Mutational analysis of a minibinder designed against the flagellar protein FlgN

The target was FlgN, a flagellar protein from Pseudomonadota. Its binding site was a long, largely hydrophobic surface formed by helices, with several charged side chains along it and an adjoining stretch of loop and strand. All structures and binding outcomes described here were predicted computationally, and none was measured.

Target sequence: MPLDDTLSSIEAQLQDMQAALLSSDPQTLERTAAQLRQAATTLVQALGPGVPQGAAERVQAIARRLSLVRDQLARVLALTERQAASLLPPAQGVTYGPSIASPGARIYRAPG

Starting binder sequence: PGLYIEEDDDDNFYVFYDGGEPVPFFESDREEEREMFRRDLPDVDFDRLFDLLLLIRPIKRFLKNFGRYFGEFFYLVYNN

Structure prediction before any mutation:
């Protein structure tokens, strides 16, 4: 896949993820995250010999935008967790943290 | 007596009462399970809670895996 097409794909997927975040659309977020994962793998392979001089600024802009999206998602996560906790009875809050069980689903499988 | 939400290693969420049977959140279209929570906790907006937890899962998955999936890309960008 030509490098330009790979760069354009990632740029579009980052836009789609930011839009899905603003619309609170979990299915689109999940799909876009999978697409970004695949596109990042493809981009790393295309950049294997090094970042071409003609693409350096565009690649750096993608890296900055990806970091921004990560920071935006972390902020939305924190807000969404607080919103979920506020819906539960005030005496306990939301307890969704990881349990010890591996594979995790086994925690609720304990006798009881 | 409390209401608990737990997350497994795959970021699946489960809701249960203290001492109760855990209910998987990603089968949230299972109406009898929603009815049980609504009946027992009528002041809790479970539709909103389920929507929020459904949103949380893909975000947590992305953030937990971010370094593994994108670390090599960032290394190439910032070391060239």
């Amino acid at each position: 896949m030509p490098l330009d097409d790979t760069l354009s794909s990632i740029e579009a997927q980052l836009q789609d993820m930011q839009a899905a975040l603003l619309s609170s659309d979990p299915q689109t977020l999940e799909r876009t995250a999978a697409q970004l994962r695949q596109a990042a793998t493809t981009l790393v392979q295309a950049l294997g010999p090094g970042v071409p001089q003609g693409a350096a600024e565009r690649v750096q802009a993608i890296a900055r935008r990806l970091s921004l999206v990560r920071d935006q998602l972390a902020r939305v996560l924190a807000l969404t967790e607080r919103q979920a906790a506020s819906l539960l009875p005030p005496a306990q809050g939301v307890t969704y943290g990881p349990s010890i069980a591996s594979p995790g689903a086994r925690i609720y499988r304990a006798p009881g | 007596p409390g209401l608990y939400i737990e997350e497994d290693d795959d970021d699946n969420f489960y809701v249960f009462y203290d001492g109760g049977e855990p209910v998987p959140f990603f089968e949230s279209d299972r109406e009898e399970e929603r009815e049980m929570f609504r009946r027992d906790l009528p002041d809790v907006d479970f539709d909103r809670l389920f929507d929020l937890l459904l949103l949380i899962r893909p975000i947590k998955r992305f953030l937990k895996n971010f370094g593994r999936y994108f670390g090599e890309f960032f290394y190439l960008v910032y070391n060239n």

The 80-residue binder engaged the site mainly through its second helix. Binder L52, I56 and I59 covered the region around target L77, T80 and A84, while binder F62, F66, F70 and F73 formed an aromatic row running toward target L43 and V59. Each mutant was made from the best design so far, called the current lead, and compared with it.

The first mutant carried P58→I/F66→W, and its predicted grip on the target was tighter than that of the starting design. Both positions lay in the second helix. I58 kept the proline's contacts with target P26 and E30 and added L29, while W66 lay against target L66 and R70, as the phenylalanine had. Elsewhere, binder L49 and L52 gained target L87 and binder L55 gained T80, although binder L63 lost R70, A74 and L77. Removing a proline may have steadied the helix, and the larger ring may have buried more surface, but neither mutation was tested alone. This mutant became the current lead.

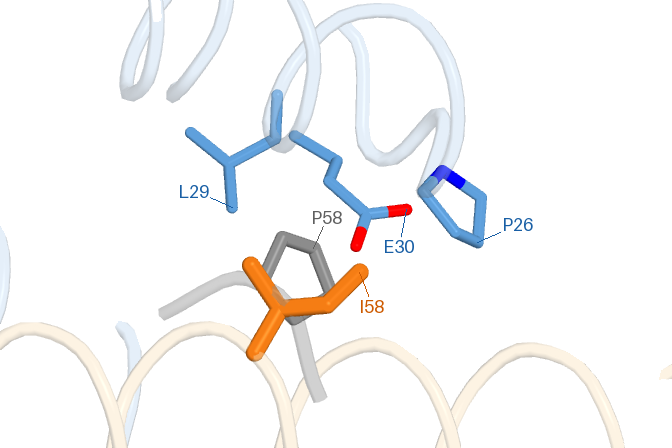
P58→I, with the old side chain in gray, the new one in orange, and target P26, L29 and E30 in blue. Only one of the repeated predictions is pictured each time, with dashes for its possible hydrogen bonds; the discussion ignores those that don't recur across predictions.

I58→V appeared to have no effect on predicted binding. Valine, shorter by one carbon, still reached target L29 and E30 but no longer P26. Binder E7 and F13 gained contacts with target Y108, and binder K60 came near the like-charged target R106. The P26 contact therefore seemed dispensable, or its loss was offset elsewhere. The current lead kept I58.

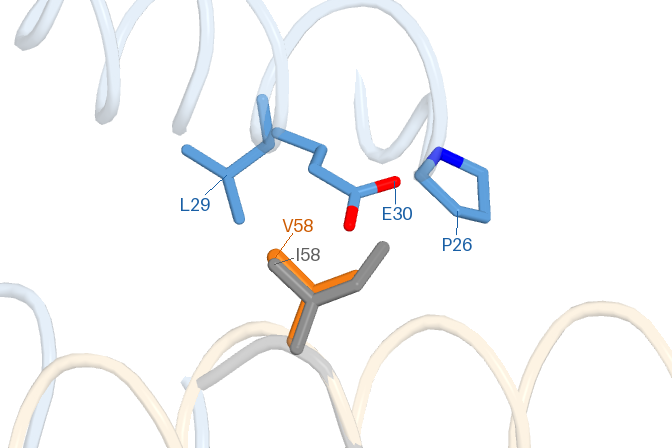
I58→V beside target P26, L29 and E30.

Modelled binding after E72→D was on par with that of the current lead. Both acidic residues, late in the second helix, rested against target V44. Since valine offers a carboxylate no charged partner, shortening the side chain probably sacrificed little. E72 was retained.

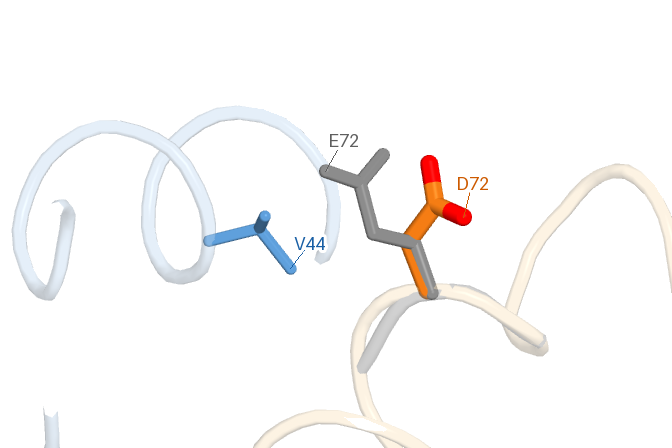
E72→D beside target V44.

The Y69→I mutant was predicted to bind as strongly as the current lead. Isoleucine took over the tyrosine's contact with target R37, suggesting that this helical position did not need an aromatic ring. Nearby, binder F73 exchanged target V44 for L47, binder L76 picked up target V44, and binder F70 lost R37. The mutation was not carried forward.

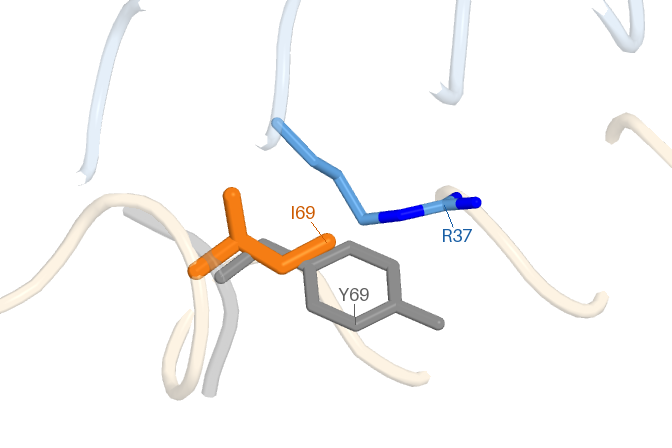
Y69→I beside target R37.

Following L41→R, the complex showed improved binding in the prediction. This binder loop position had made no consistent contact as leucine, and the arginine only grazed target P89. Farther away, binder L76 gained target V44. These small changes did not clearly explain the gain, although a charged side chain may suit a loop at the edge of the interface better than a hydrophobic one. The mutant became the current lead, now carrying R41, I58 and W66.

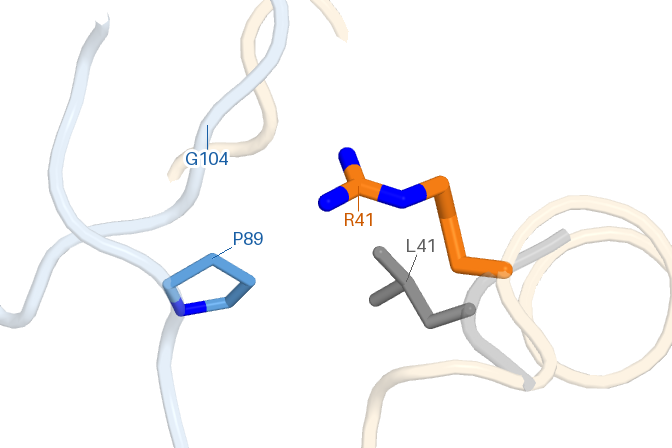
L41→R with target P89 and G104.

Carrying Y4→R/F74→L, the binder was predicted to interact with the target more weakly than the current lead did. Y4, in the first strand, had no regular target partner, whereas R4 lay against target R109 and brought two positive charges together. In the second helix, L74 kept target A63 but lost L66, and binder W66 gained target L73. Either repulsion or reduced packing could have been responsible, and this mutant could not distinguish them. Neither mutation was kept.

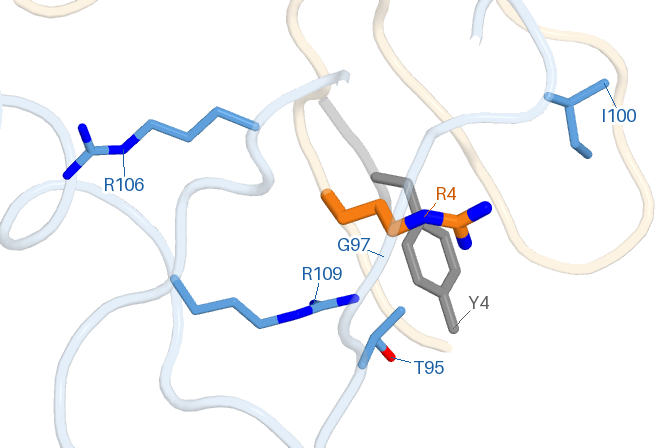
Y4→R in the double mutant, with target T95, I100, R106 and R109.

With Y4→R alone, the binder's computed grip was looser than that of the current lead. The arginine again lay against target R109. This mutation was thus sufficient to impair predicted binding, plausibly because a basic side chain is a poor neighbor for a target segment bearing R106 and R109. Y4 was retained.

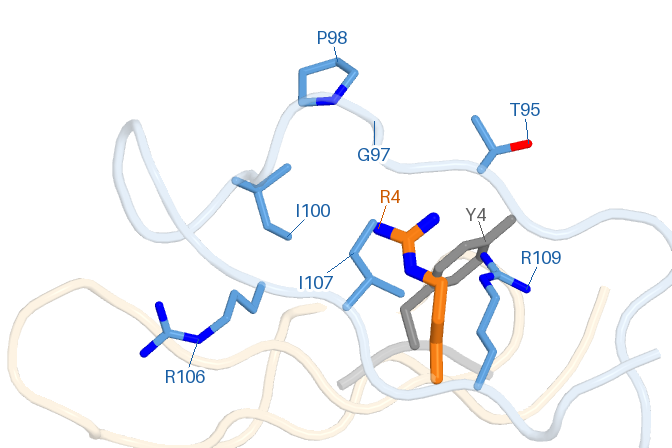
Y4→R as a single mutation, with target I100, R106, I107 and R109.

The binder mutations V44→A/E72→I appeared to impair modelled binding. Binder V44, in a loop, had rested on target P89, whereas alanine lost that contact and only brushed target L87. I72 touched target V44, as the glutamate had. New contacts did not compensate, among them a hydrogen bond from binder R41 to the backbone of target L87. Lost packing on P89 was a plausible cause, but the two mutations were not separated, and both were discarded.

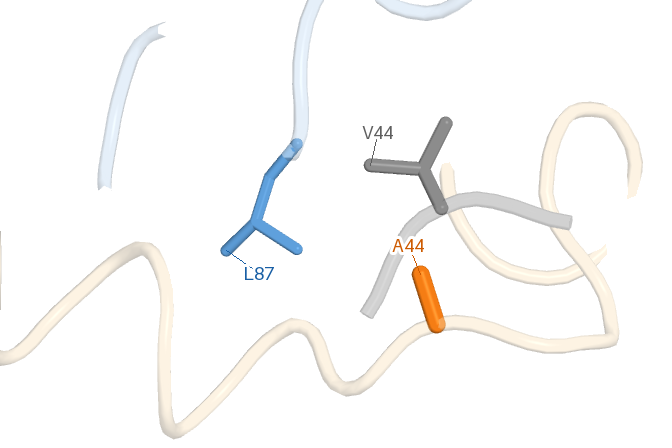
Binder V44→A near target L87, with the old binder superimposed on the new pose.

Predicted binding after D9→E was level with that of the current lead. The aspartate, in a binder loop, had made no lasting contact, and the longer glutamate only just reached target P103. Binder L76 lost target V44 without evident cost. The result was consistent with a conservative exchange at the periphery, and D9 stayed.

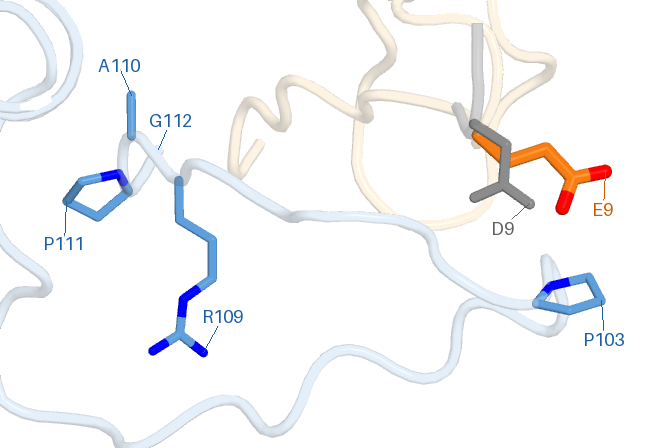
D9→E with target P103 and R109 to G112.

The E7→L/D51→N mutant was expected to bind less strongly than the current lead. In the first strand, E7 had lightly touched target Y108, whereas L7 settled against I107, and binder E6 gained target R106. In the second helix, D51 had skimmed target P26, whereas N51 packed against it and formed a hydrogen bond to the backbone of target S24. These added contacts did not explain the decline. Removing two negative charges may have mattered, but neither mutation could be singled out, and neither was adopted.

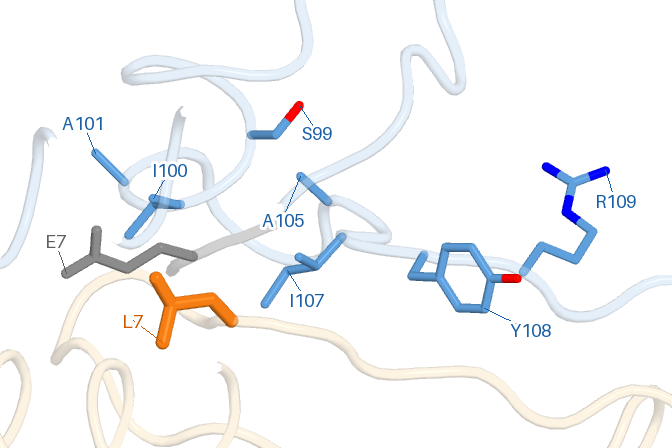
E7→L with target residues including I107, Y108 and R109.

Following I5→D, the modelled complex showed impaired binding. I5, in the first strand, had both packed against target L88 and shared a backbone hydrogen bond with target Y108. Aspartate maintained neither, and the binder shifted, bringing its F25, D51 and L63 against target I107, P26 and A74, respectively. A carboxylate is costly to bury against leucine, and the hydrophobic side chain had probably helped hold the strand in place for backbone pairing. The current lead kept I5.

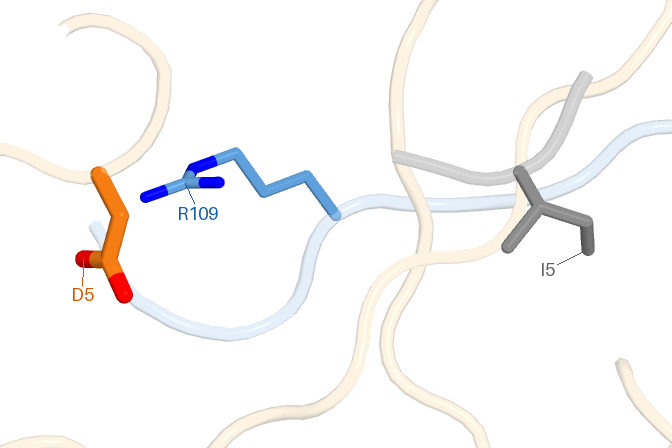
I5→D near target R109, with the old binder superimposed on the new pose.

Carrying F74→L alone, the binder formed an interaction whose predicted strength matched that of the current lead. Phenylalanine had packed against target A63 and L66, and the smaller leucine made only glancing contact with them. Close packing here therefore seemed unnecessary, which supported Y4→R as the main liability in the earlier double mutant. F74 was retained.

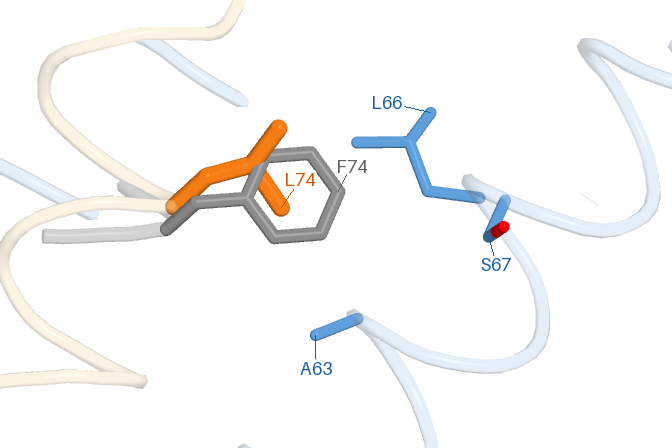
F74→L beside target A63, L66 and S67.

The I58→H mutant's predicted grip was no tighter or looser than that of the current lead. Histidine kept target P26 and E30, lost L29, and added a hydrogen bond to E30. The polar interaction may have made up for the lost hydrophobic one. Together with the valine result, this suggested that the position could meet its mixed surroundings in several ways. I58 stayed.

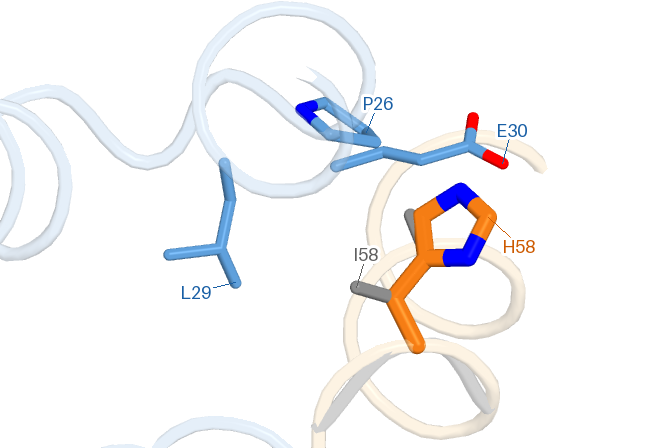
I58→H beside target P26, L29 and E30.

P1→Q/Y69→D appeared to leave computed binding unchanged. Neither residue at the binder's N terminus engaged the target consistently. D69 lay against target R37, as tyrosine and isoleucine had, but the opposite charges yielded no evident salt bridge. Position 69 again seemed permissive, and neither mutation was carried forward.

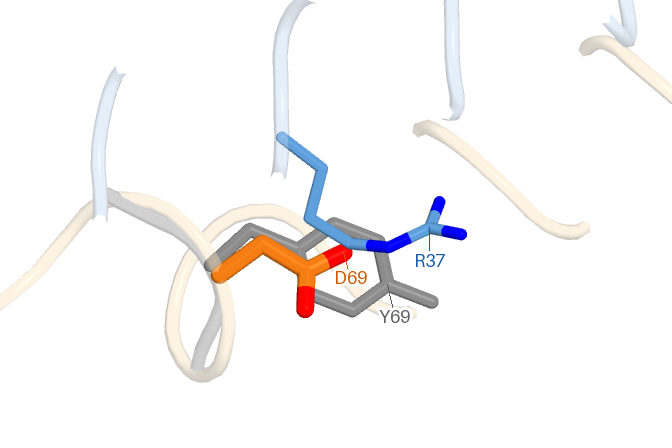
Y69→D beside target R37.

Predicted binding after K60→Y/Y69→E was worse than that of the current lead. K60, in the second helix, had packed against target L77 and formed a salt bridge with target E81. Tyrosine gave up both and contacted target Y108 instead, while binder I5 lost its L88 contact and its backbone hydrogen bond to Y108. E69 remained against target R37, and binder L63 gained target A74. Because position 69 had tolerated another acidic residue, K60→Y was the likelier cause, although it was not tested alone. The current lead was unchanged.

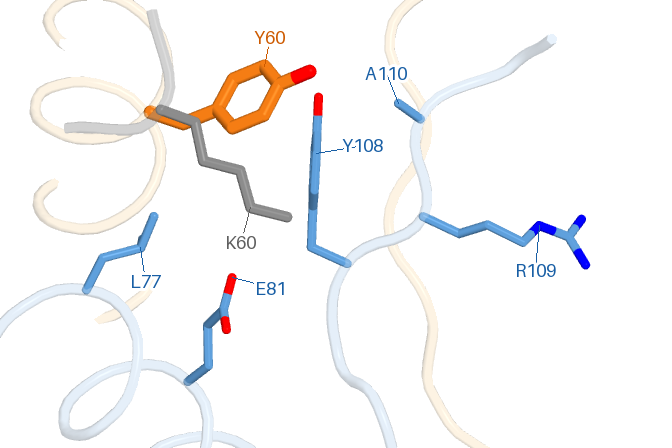
K60→Y with target residues including L77, E81 and Y108.

The L3→H/D9→L mutant was predicted to bind less strongly than the current lead, in which neither position had a stable target contact. H3, in the first strand, formed a backbone hydrogen bond with target A110, L9 grazed target P103 and G104, and binder L49 gained target L88. The contacts did not account for the decline. Losing a hydrophobic strand residue or exposing leucine on a loop might have disturbed the binder itself. Both mutations were set aside.

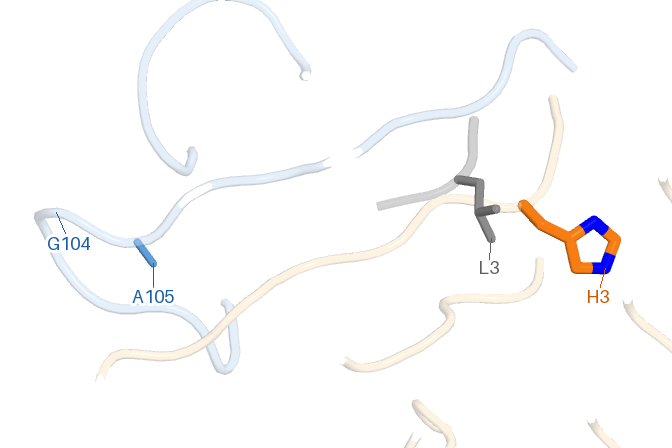
L3→H with target G104 and A105.

The best design overall carried L41→R/P58→I/F66→W and was predicted to bind far better than the starting design, with a confidently modelled interface.

Final binder sequence: PGLYIEEDDDDNFYVFYDGGEPVPFFESDREEEREMFRRDRPDVDFDRLFDLLLLIRIIKRFLKNWGRYFGEFFYLVYNN

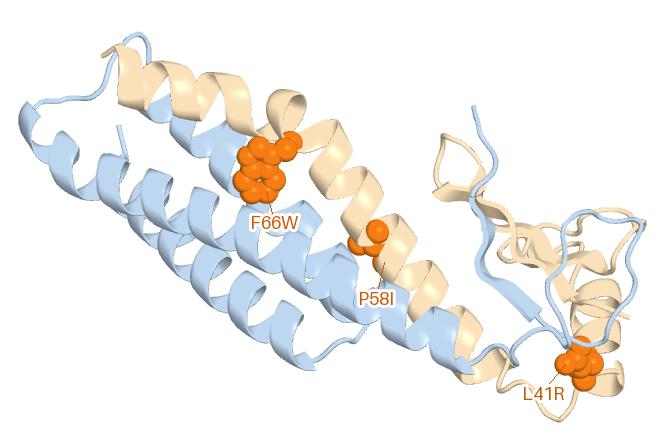
The final complex, with the target in pale blue, the binder in pale orange, and side chains that differ from the start as orange spheres.

Taken together, the predictions favored a long helix presenting a hydrophobic face to FlgN. Aliphatic binder residues L49, L52, L55, I56 and I59 covered target P26, L29 and the stretch from L73 to L87. Aromatic binder residues F62, W66, F70 and F73, followed by V77, covered the surface around target A33, L36, V59 and L66. Most of these positions were never varied, so their importance was inferred from contacts. Isoleucine at binder position 58 and tryptophan at 66 were favored as a pair, with valine or histidine serving about equally well at 58. Arginine was preferred to leucine at loop position 41, while positions 69, 72 and 74 each accepted a substitution without gain or loss.

The predictions also favored a hydrophobic residue at binder position 5, packing against target L88 while its backbone paired with Y108. Less certainly, since the evidence came from double mutants, they favored lysine at 60 opposite target E81 and valine at 44 against target P89. They disfavored aspartate at 5, arginine at 4 beside target R109, and the pairs E7→L/D51→N and L3→H/D9→L, which added contacts at the margins of the interface yet weakened predicted binding.